User: What is the starting design, and how does it sit on its target?

Model: It is a nanobody against a stress-response A/B barrel domain-containing protein from Microbacterium. All structures and outcomes here are computed predictions about the interface, not measurements.

User: Here are the sequences, numbered sequentially rather than by an antibody scheme.

Target: MAIRHIVLFQLAASDPETRAAHAAEAKERLEALVGVVPGLLELTVSRNAAYEGENHDIVLDALFPDLAALEAYQVHPAHVEAARFVGSVRSGRAAIDLEV

Nanobody: QVQLVESGGGLVQAGGSLRLSCVVSGSISRYSLYGWYRQAPGKQRELVAAISPGGFIGYVDSVKGRFTISKDNAKKTVYLQMNSLKPEDTADYFCNLFNPFEVGGDVWGQGTQVTVSS

Co-folded model of the target and the binder:
Amino acid sequence: MAIRHIVLFQLAASDPETRAAHAAEAKERLEALVGVVPGLLELTVSRNAAYEGENHDIVLDALFPDLAALEAYQVHPAHVEAARFVGSVRSGRAAIDLEV
Amino acid sequence: QVQLVESGGGLVQAGGSLRLSCVVSGSISRYSLYGWYRQAPGKQRELVAAISPGGFIGYVDSVKGRFTISKDNAKKTVYLQMNSLKPEDTADYFCNLFNPFEVGGDVWGQGTQVTVSS
Repeated sequence: MAIRHIVLFQLAASDPETRAAHAAEAKERLEALVGVVPGLLELTVSRNAAYEGENHDIVLDALFPDLAALEAYQVHPAHVEAARFVGSVRSGRAAIDLEV
Repeated sequence: QVQLVESGGGLVQAGGSLRLSCVVSGSISRYSLYGWYRQAPGKQRELVAAISPGGFIGYVDSVKGRFTISKDNAKKTVYLQMNSLKPEDTADYFCNLFNPFEVGGDVWGQGTQVTVSS
């Protein structure tokens, strides 16, 4: 059963230019994982377009062929480094994993 | 409060083996990844290996097939077995706990030095 992995992040910076720069870097680091992490079929990172301050700031949307591939992704060295960057700039996280 | 203490470093000739240990004291989140990182002089700290709570393992390509990460949950200890060591493996090695679900969920040990002589 394929898994769609969706993660919302709140970014910590209060300055809009810094927050936008962090969002862009998160996008670059995370989207670069496609073709590097085995089993990662799709990954996009997008900016929130409305209700700034209420909504989360960015969304990660990734597709895996099964749960095992999602779990392997979590410990893949390239992902660990990207996750460490995101962790350094985020203030909040919410996630859901869907069978598709 | 979580603390990490590494041991097992030392001087070894190329081709030799070392086993690093990292003893964890305190509470460990069930979501934390355990990792081994290394830092050579003048270089950035780099991930070497990671193991998830569920036992999934990742290695960087440069150590794949030579290094093995493992853990003993009863002893709260994480190991790095390093075989076929090369001079390029010379570095300070650091144990890490990383909780990706929490802000500031990162804990580091003080490190243990590994020197591989040619």

Model: The nanobody's Phe56, in CDR2, rests on the target's helical Ala68, Glu71 and Ala72, while framework Leu47 and Val60 cover Pro77. Target Arg84 is surrounded by Tyr37, Phe98, Asp106 and Trp108. CDR3 also reaches target Arg90, Ser91 and Arg93.

User: Every mutation is in the nanobody, and the best design so far is the baseline. What does E102D do in CDR3, where Glu102 grazes target Arg90?

Model: The prediction is essentially unchanged. Asp102 keeps the charge and the faint contact, so length seems unimportant here.

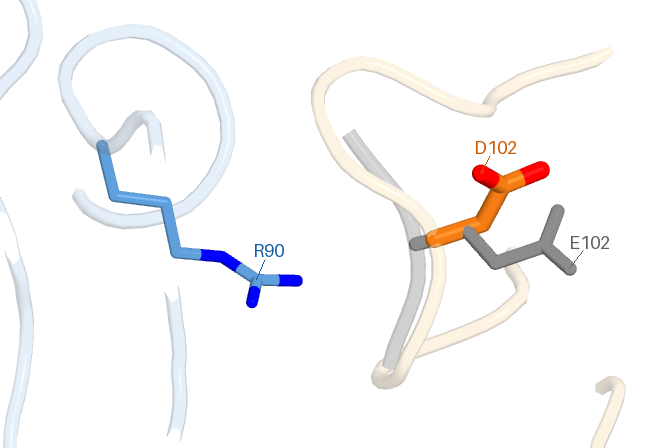
E102D near target Arg90, with the old side chain gray, the new one orange and the target blue. Dashes in these pictures mark polar contacts in a single prediction; a bond that most other predictions lack is treated as absent in the text.

User: And D106E? Asp106 forms a salt bridge with target Arg84.

Model: It underperforms in silico, and no reliable pose emerges. The charge is the same, so the bridge may depend on aspartate's shorter reach.

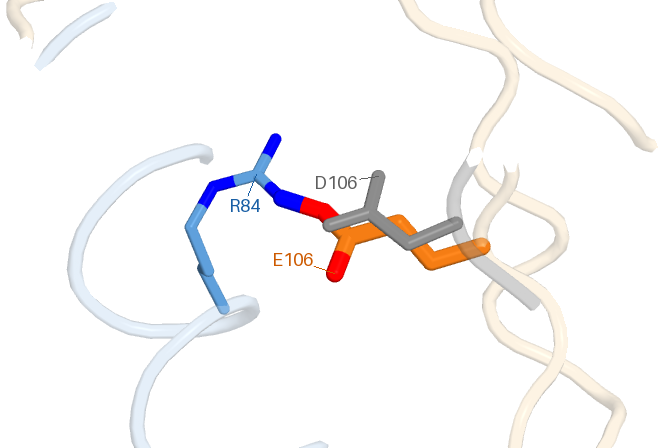
D106E beside target Arg84.

User: What about S52E, where CDR2's Ser52 brushes target Val75?

Model: The model finds it far less likely to bind and cannot place it confidently. A larger, charged group may fit poorly beside that hydrophobic residue.

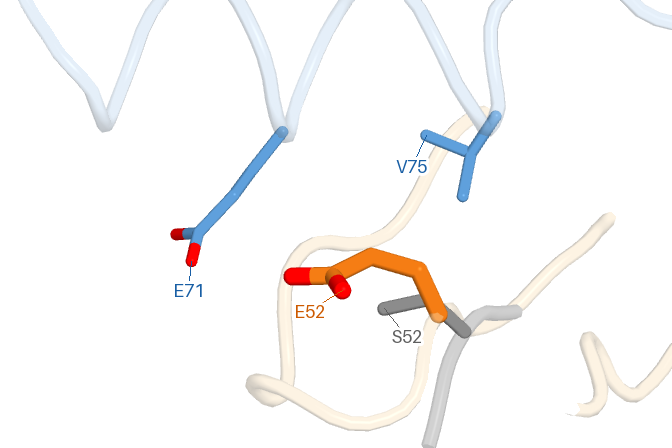
S52E with target Glu71 and Val75.

User: The next trial pairs G58M with P100L. Gly58 skims target Val75 and Pro77, and Pro100's backbone hydrogen-bonds to Arg90.

Model: It comes out about level. Met58 lies against target Val75, His76 and Pro77, and Leu100 adds Gln74 and His79 while keeping the backbone bond. Framework packing on Pro77, Val80 and Arg84 recedes, perhaps cancelling the gains.

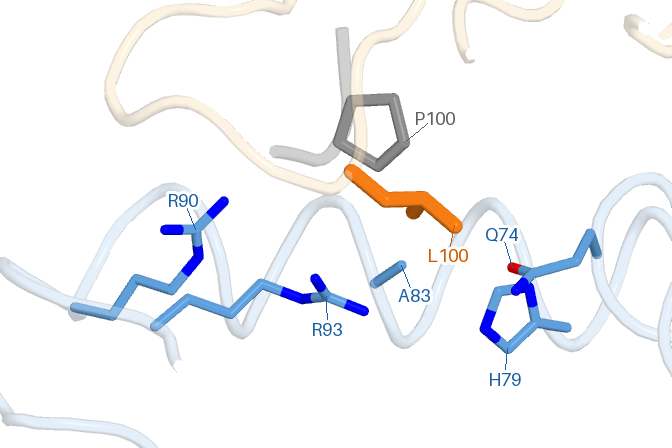
P100L among target Gln74, His79, Ala83, Arg90 and Arg93.

User: How does A50L fare with E102D? Ala50 only just meets target Val75, as Glu102 does Arg90.

Model: The pair comes out behind in the prediction, with an uncertain pose. E102D alone is neutral, so crowding by Leu50 is the likelier cause.

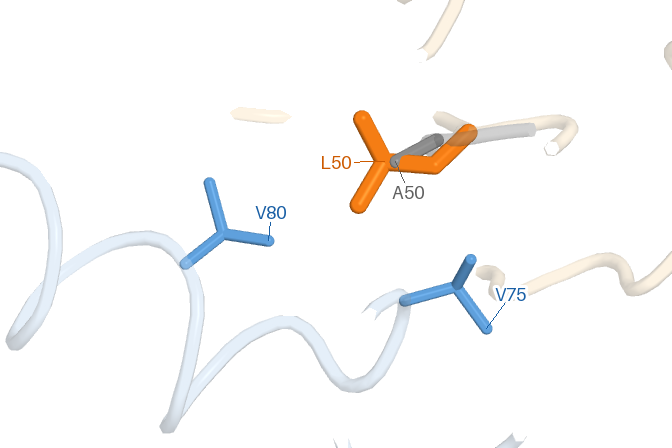
A50L near target Val75 and Val80.

User: And I51K with Y59S? These CDR2 residues lightly touch target Val75 and Pro77, respectively.

Model: This design is less likely to bind, by the model, and has no dependable pose. Either mutation might unsettle CDR2 itself.

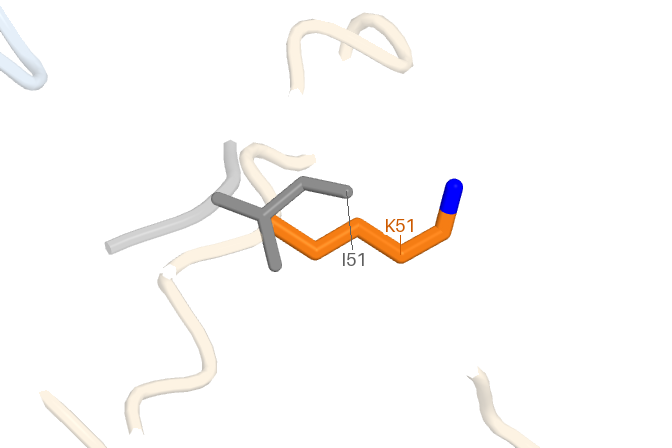
I51K, with no target residue close enough to draw.

User: What if P100E and D106W replace the residues bonding to target Arg90 and Arg84?

Model: The prediction hardly moves. Glu100 keeps the backbone bond and adds a salt bridge to target Arg93. Trp106 packs against Arg84, which also gains a backbone hydrogen bond with nanobody Arg45. These may offset the lost Asp106 bridge.

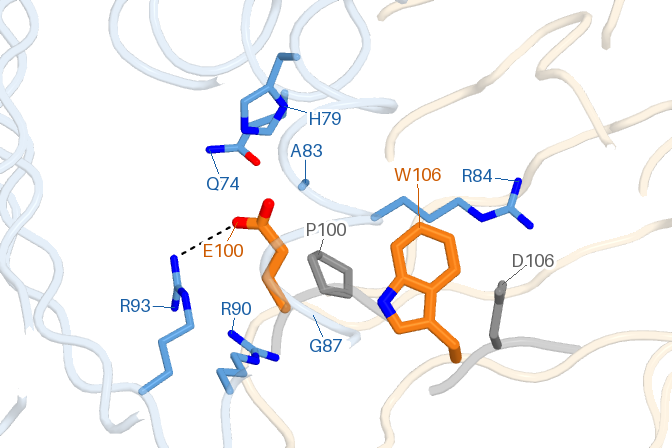
P100E and D106W with target residues including Arg84, Arg90 and Arg93.

User: What about F98W? Phe98, in CDR3, rests against target Ala83 and Arg84.

Model: It outperforms the baseline by a wide margin in silico and replaces it. Trp98 keeps both partners, though nanobody Trp108 leaves Arg84. The broader ring probably covers this helical surface better, and tryptophan generally stacks well with arginine.

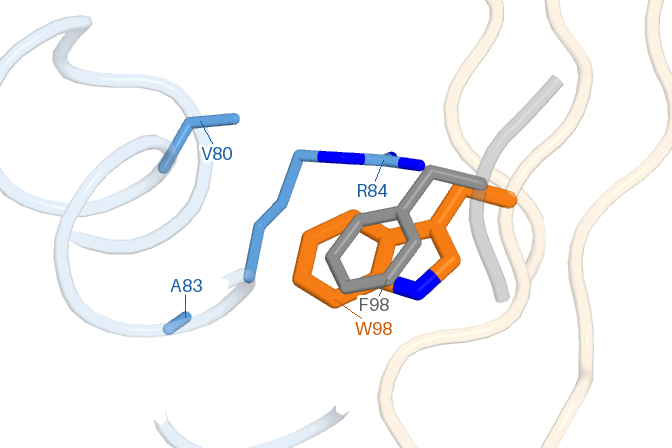
F98W against target Val80, Ala83 and Arg84.

User: Next come G55D and V103I. Gly55 has no consistent target contact, and Val103 sits against target Ser91.

Model: They come out ahead in the prediction, and both are carried forward. Ile103 extends to target Arg90, although Glu102 loses a backbone bond there, and Asp55 finds no lasting partner. Extra packing may help, but neither mutation is isolated.

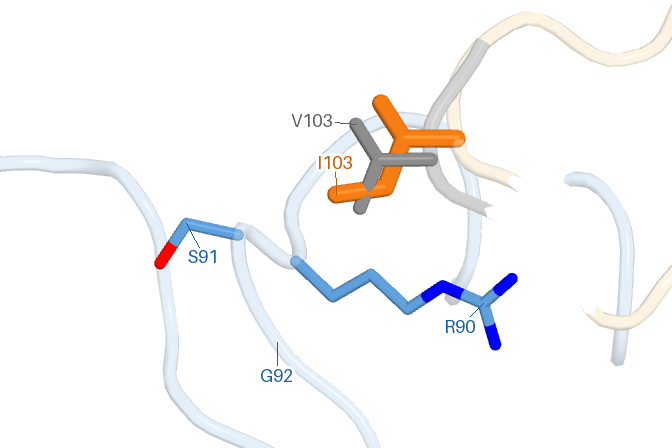
V103I beside target Arg90, Ser91 and Gly92.

User: And L33P with I51F? CDR1's Leu33 packs against target Val75, which Ile51 grazes.

Model: Predicted binding becomes far less likely, with no trustworthy pose. Proline could remove packing and distort the backbone, while phenylalanine could crowd CDR2.

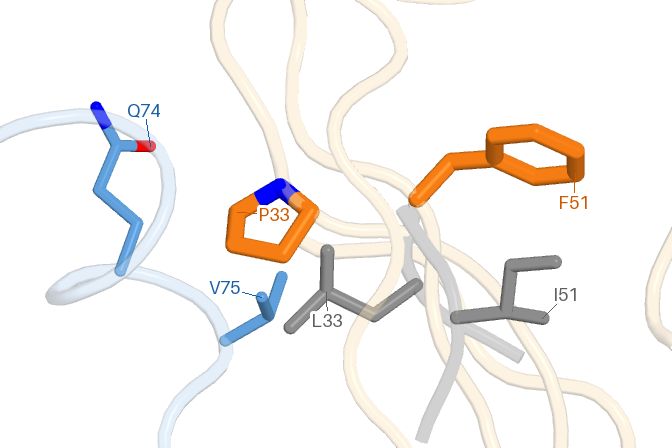
L33P and I51F with target Gln74 and Val75.

User: How about I51V with G58I? Both original residues skim target Val75, and Gly58 also Pro77.

Model: This falls far behind in the prediction, and its placement is uncertain. A branched residue may fit badly at 58, though Val51 could contribute.

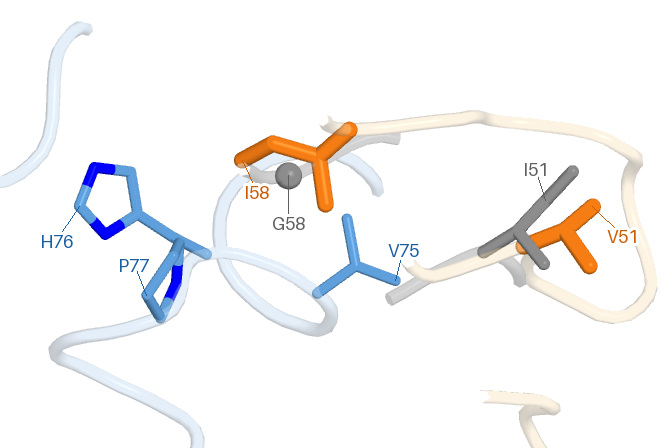
G58I and I51V near target Val75, His76 and Pro77.

User: What do S52I and F56R do? Ser52 brushes target Val75, and Phe56 covers Ala68, Glu71 and Ala72.

Model: They underperform badly in silico, and the nanobody shifts. Both new residues meet target Val75, and Ile52 reaches Val80, but Phe56's patch is vacated. Leu33, Val60 and Pro100 also lose their contacts. The new packing apparently cannot compensate.

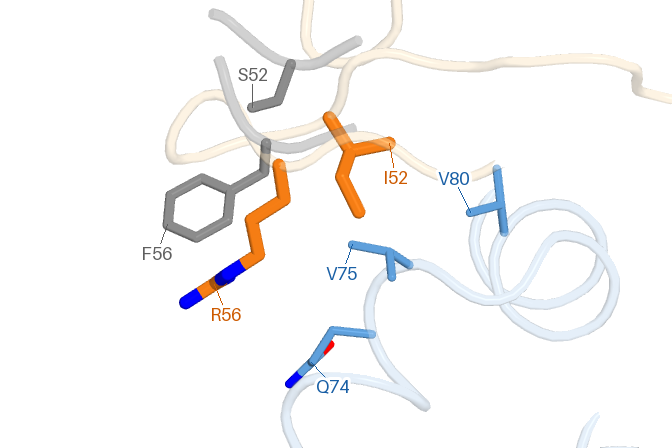
F56R and S52I with target Gln74, Val75 and Val80, the old binder overlaid on the new pose.

User: And G58S with Y59M, where both original residues lightly touch target Pro77?

Model: By the model, binding is much less likely, and no clear pose forms. Such faint contacts don't explain the drop.

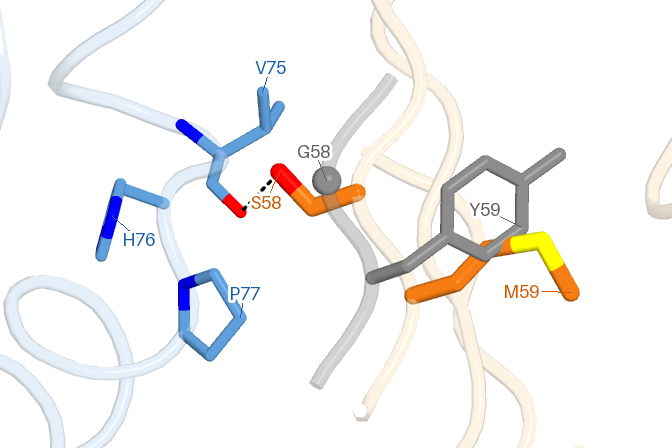
G58S and Y59M near target Val75, His76 and Pro77.

User: What about N96Q with D106W? Asn96 hydrogen-bonds to target Arg84, and Asp106 pairs with its charge.

Model: The design lands far behind in the prediction. Gln96 has no stable contact, Trp106 lies on target Gly87, and both Tyr37 and Trp98 lose Arg84. Dismantling that network probably outweighs scattered gains elsewhere.

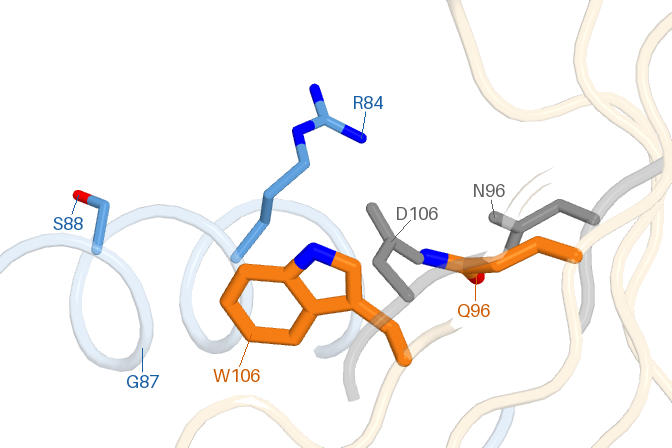
D106W and N96Q with target Arg84, Gly87 and Ser88.

User: What does F56W do to Phe56's hold on target Ala68, Glu71 and Ala72?

Model: It ties in silico, so phenylalanine stays. Trp56 keeps those partners and adds target Val75, suggesting either ring covers the patch adequately.

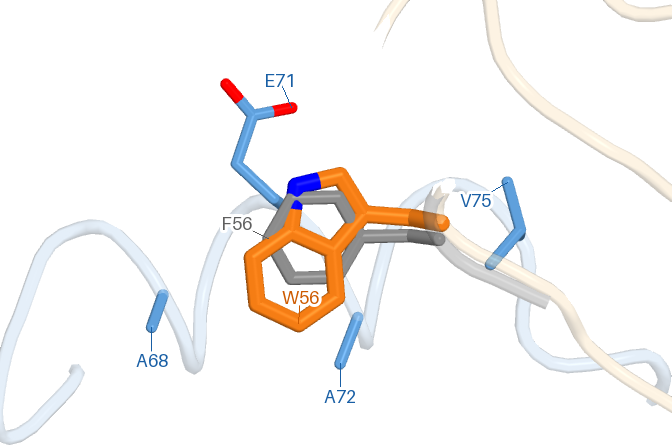
F56W over target Ala68, Glu71, Ala72 and Val75.

User: And F56I, on that same patch?

Model: The model rates it less likely to bind. Ile56 gains target Val75 but misses Ala68, and Tyr37 loses its bond to Arg84. A broad ring seems to span this helix better.

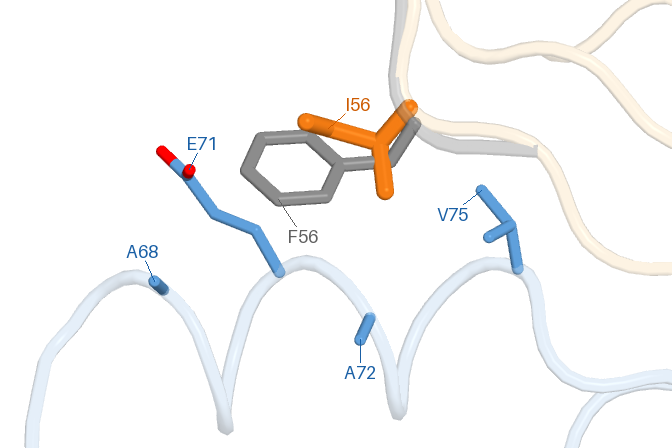
F56I beside target Ala68, Glu71, Ala72 and Val75.

User: How does Y59W fare, given Tyr59's glancing contact with target Pro77?

Model: It underperforms in silico. Trp59 touches Pro77 just as lightly, so the contacts offer no explanation.

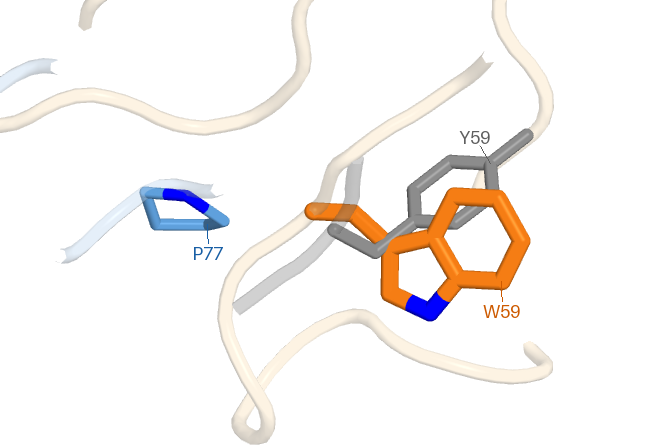
Y59W near target Pro77.

User: And G58V with F101I? Gly58 skims target Val75 and Pro77, while Phe101 lies against Arg93.

Model: The pair trails far behind in the prediction, without a convincing pose. Crowding at 58 or losing the ring on Arg93 could be responsible.

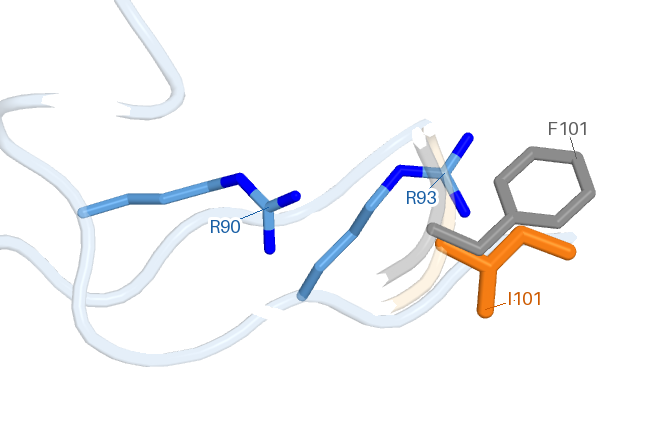
F101I with target Arg90 and Arg93.

User: What about G54K with G105I? Neither glycine contacts the target consistently.

Model: This design is more likely to bind, by the model, and becomes the baseline. Lys54 forms a salt bridge with target Glu71, while Ile105 has no regular partner. Leu33, Phe56 and Phe101 gain packing on target Val80, Val75 and Gln74, respectively. The bridge is a plausible cause, though the mutations are only tested together.

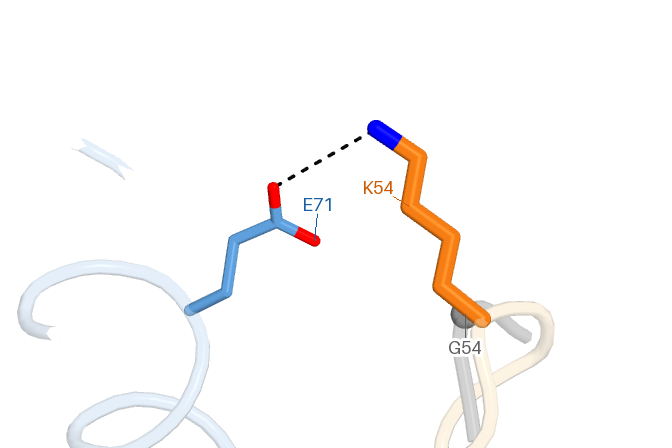
G54K beside target Glu71.

User: Which design is best overall?

Model: The one carrying G54K, G55D, F98W, V103I and G105I. It comes out far ahead of the start in the prediction, with a confidently modelled interface.

Final sequence: QVQLVESGGGLVQAGGSLRLSCVVSGSISRYSLYGWYRQAPGKQRELVAAISPKDFIGYVDSVKGRFTISKDNAKKTVYLQMNSLKPEDTADYFCNLWNPFEIGIDVWGQGTQVTVSS

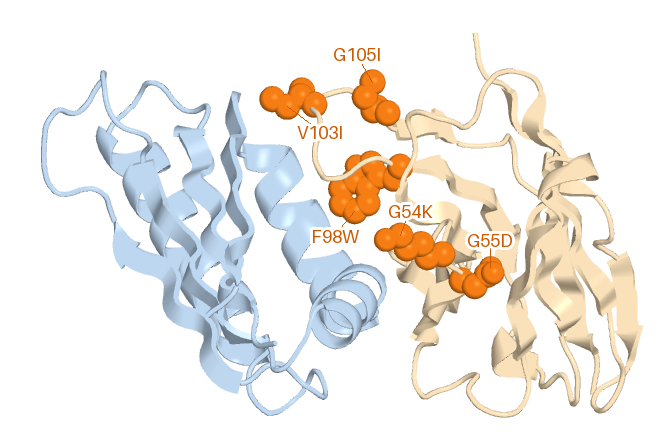
The final complex, with the target pale blue, the binder pale orange and the changed side chains as orange spheres.

User: So what does this target want from a binder?

Model: The predictions favor enclosing target Arg84 with nanobody Trp98, the clearest single gain, and with polar partners Tyr37, Asn96 and Asp106. Along the target's helical face, they favor an aromatic ring at nanobody position 56, hydrophobic Leu33, Leu47 and Val60 over the Val75, Pro77 and Val80 patch, and probably a positive residue at 54 facing Glu71. In the best design, CDR3 holds target Arg90 through backbone bonds, with Phe101 on Arg93 and Ile103 on Ser91.

They disfavor glutamate at nanobody positions 52 and 106, isoleucine at 56 and tryptophan at 59. Enlarging Ala50 or replacing Leu33, Ile51, Gly58 or Asn96 also looks risky, though that evidence comes from paired mutations, and Met58 is tolerated in one pairing.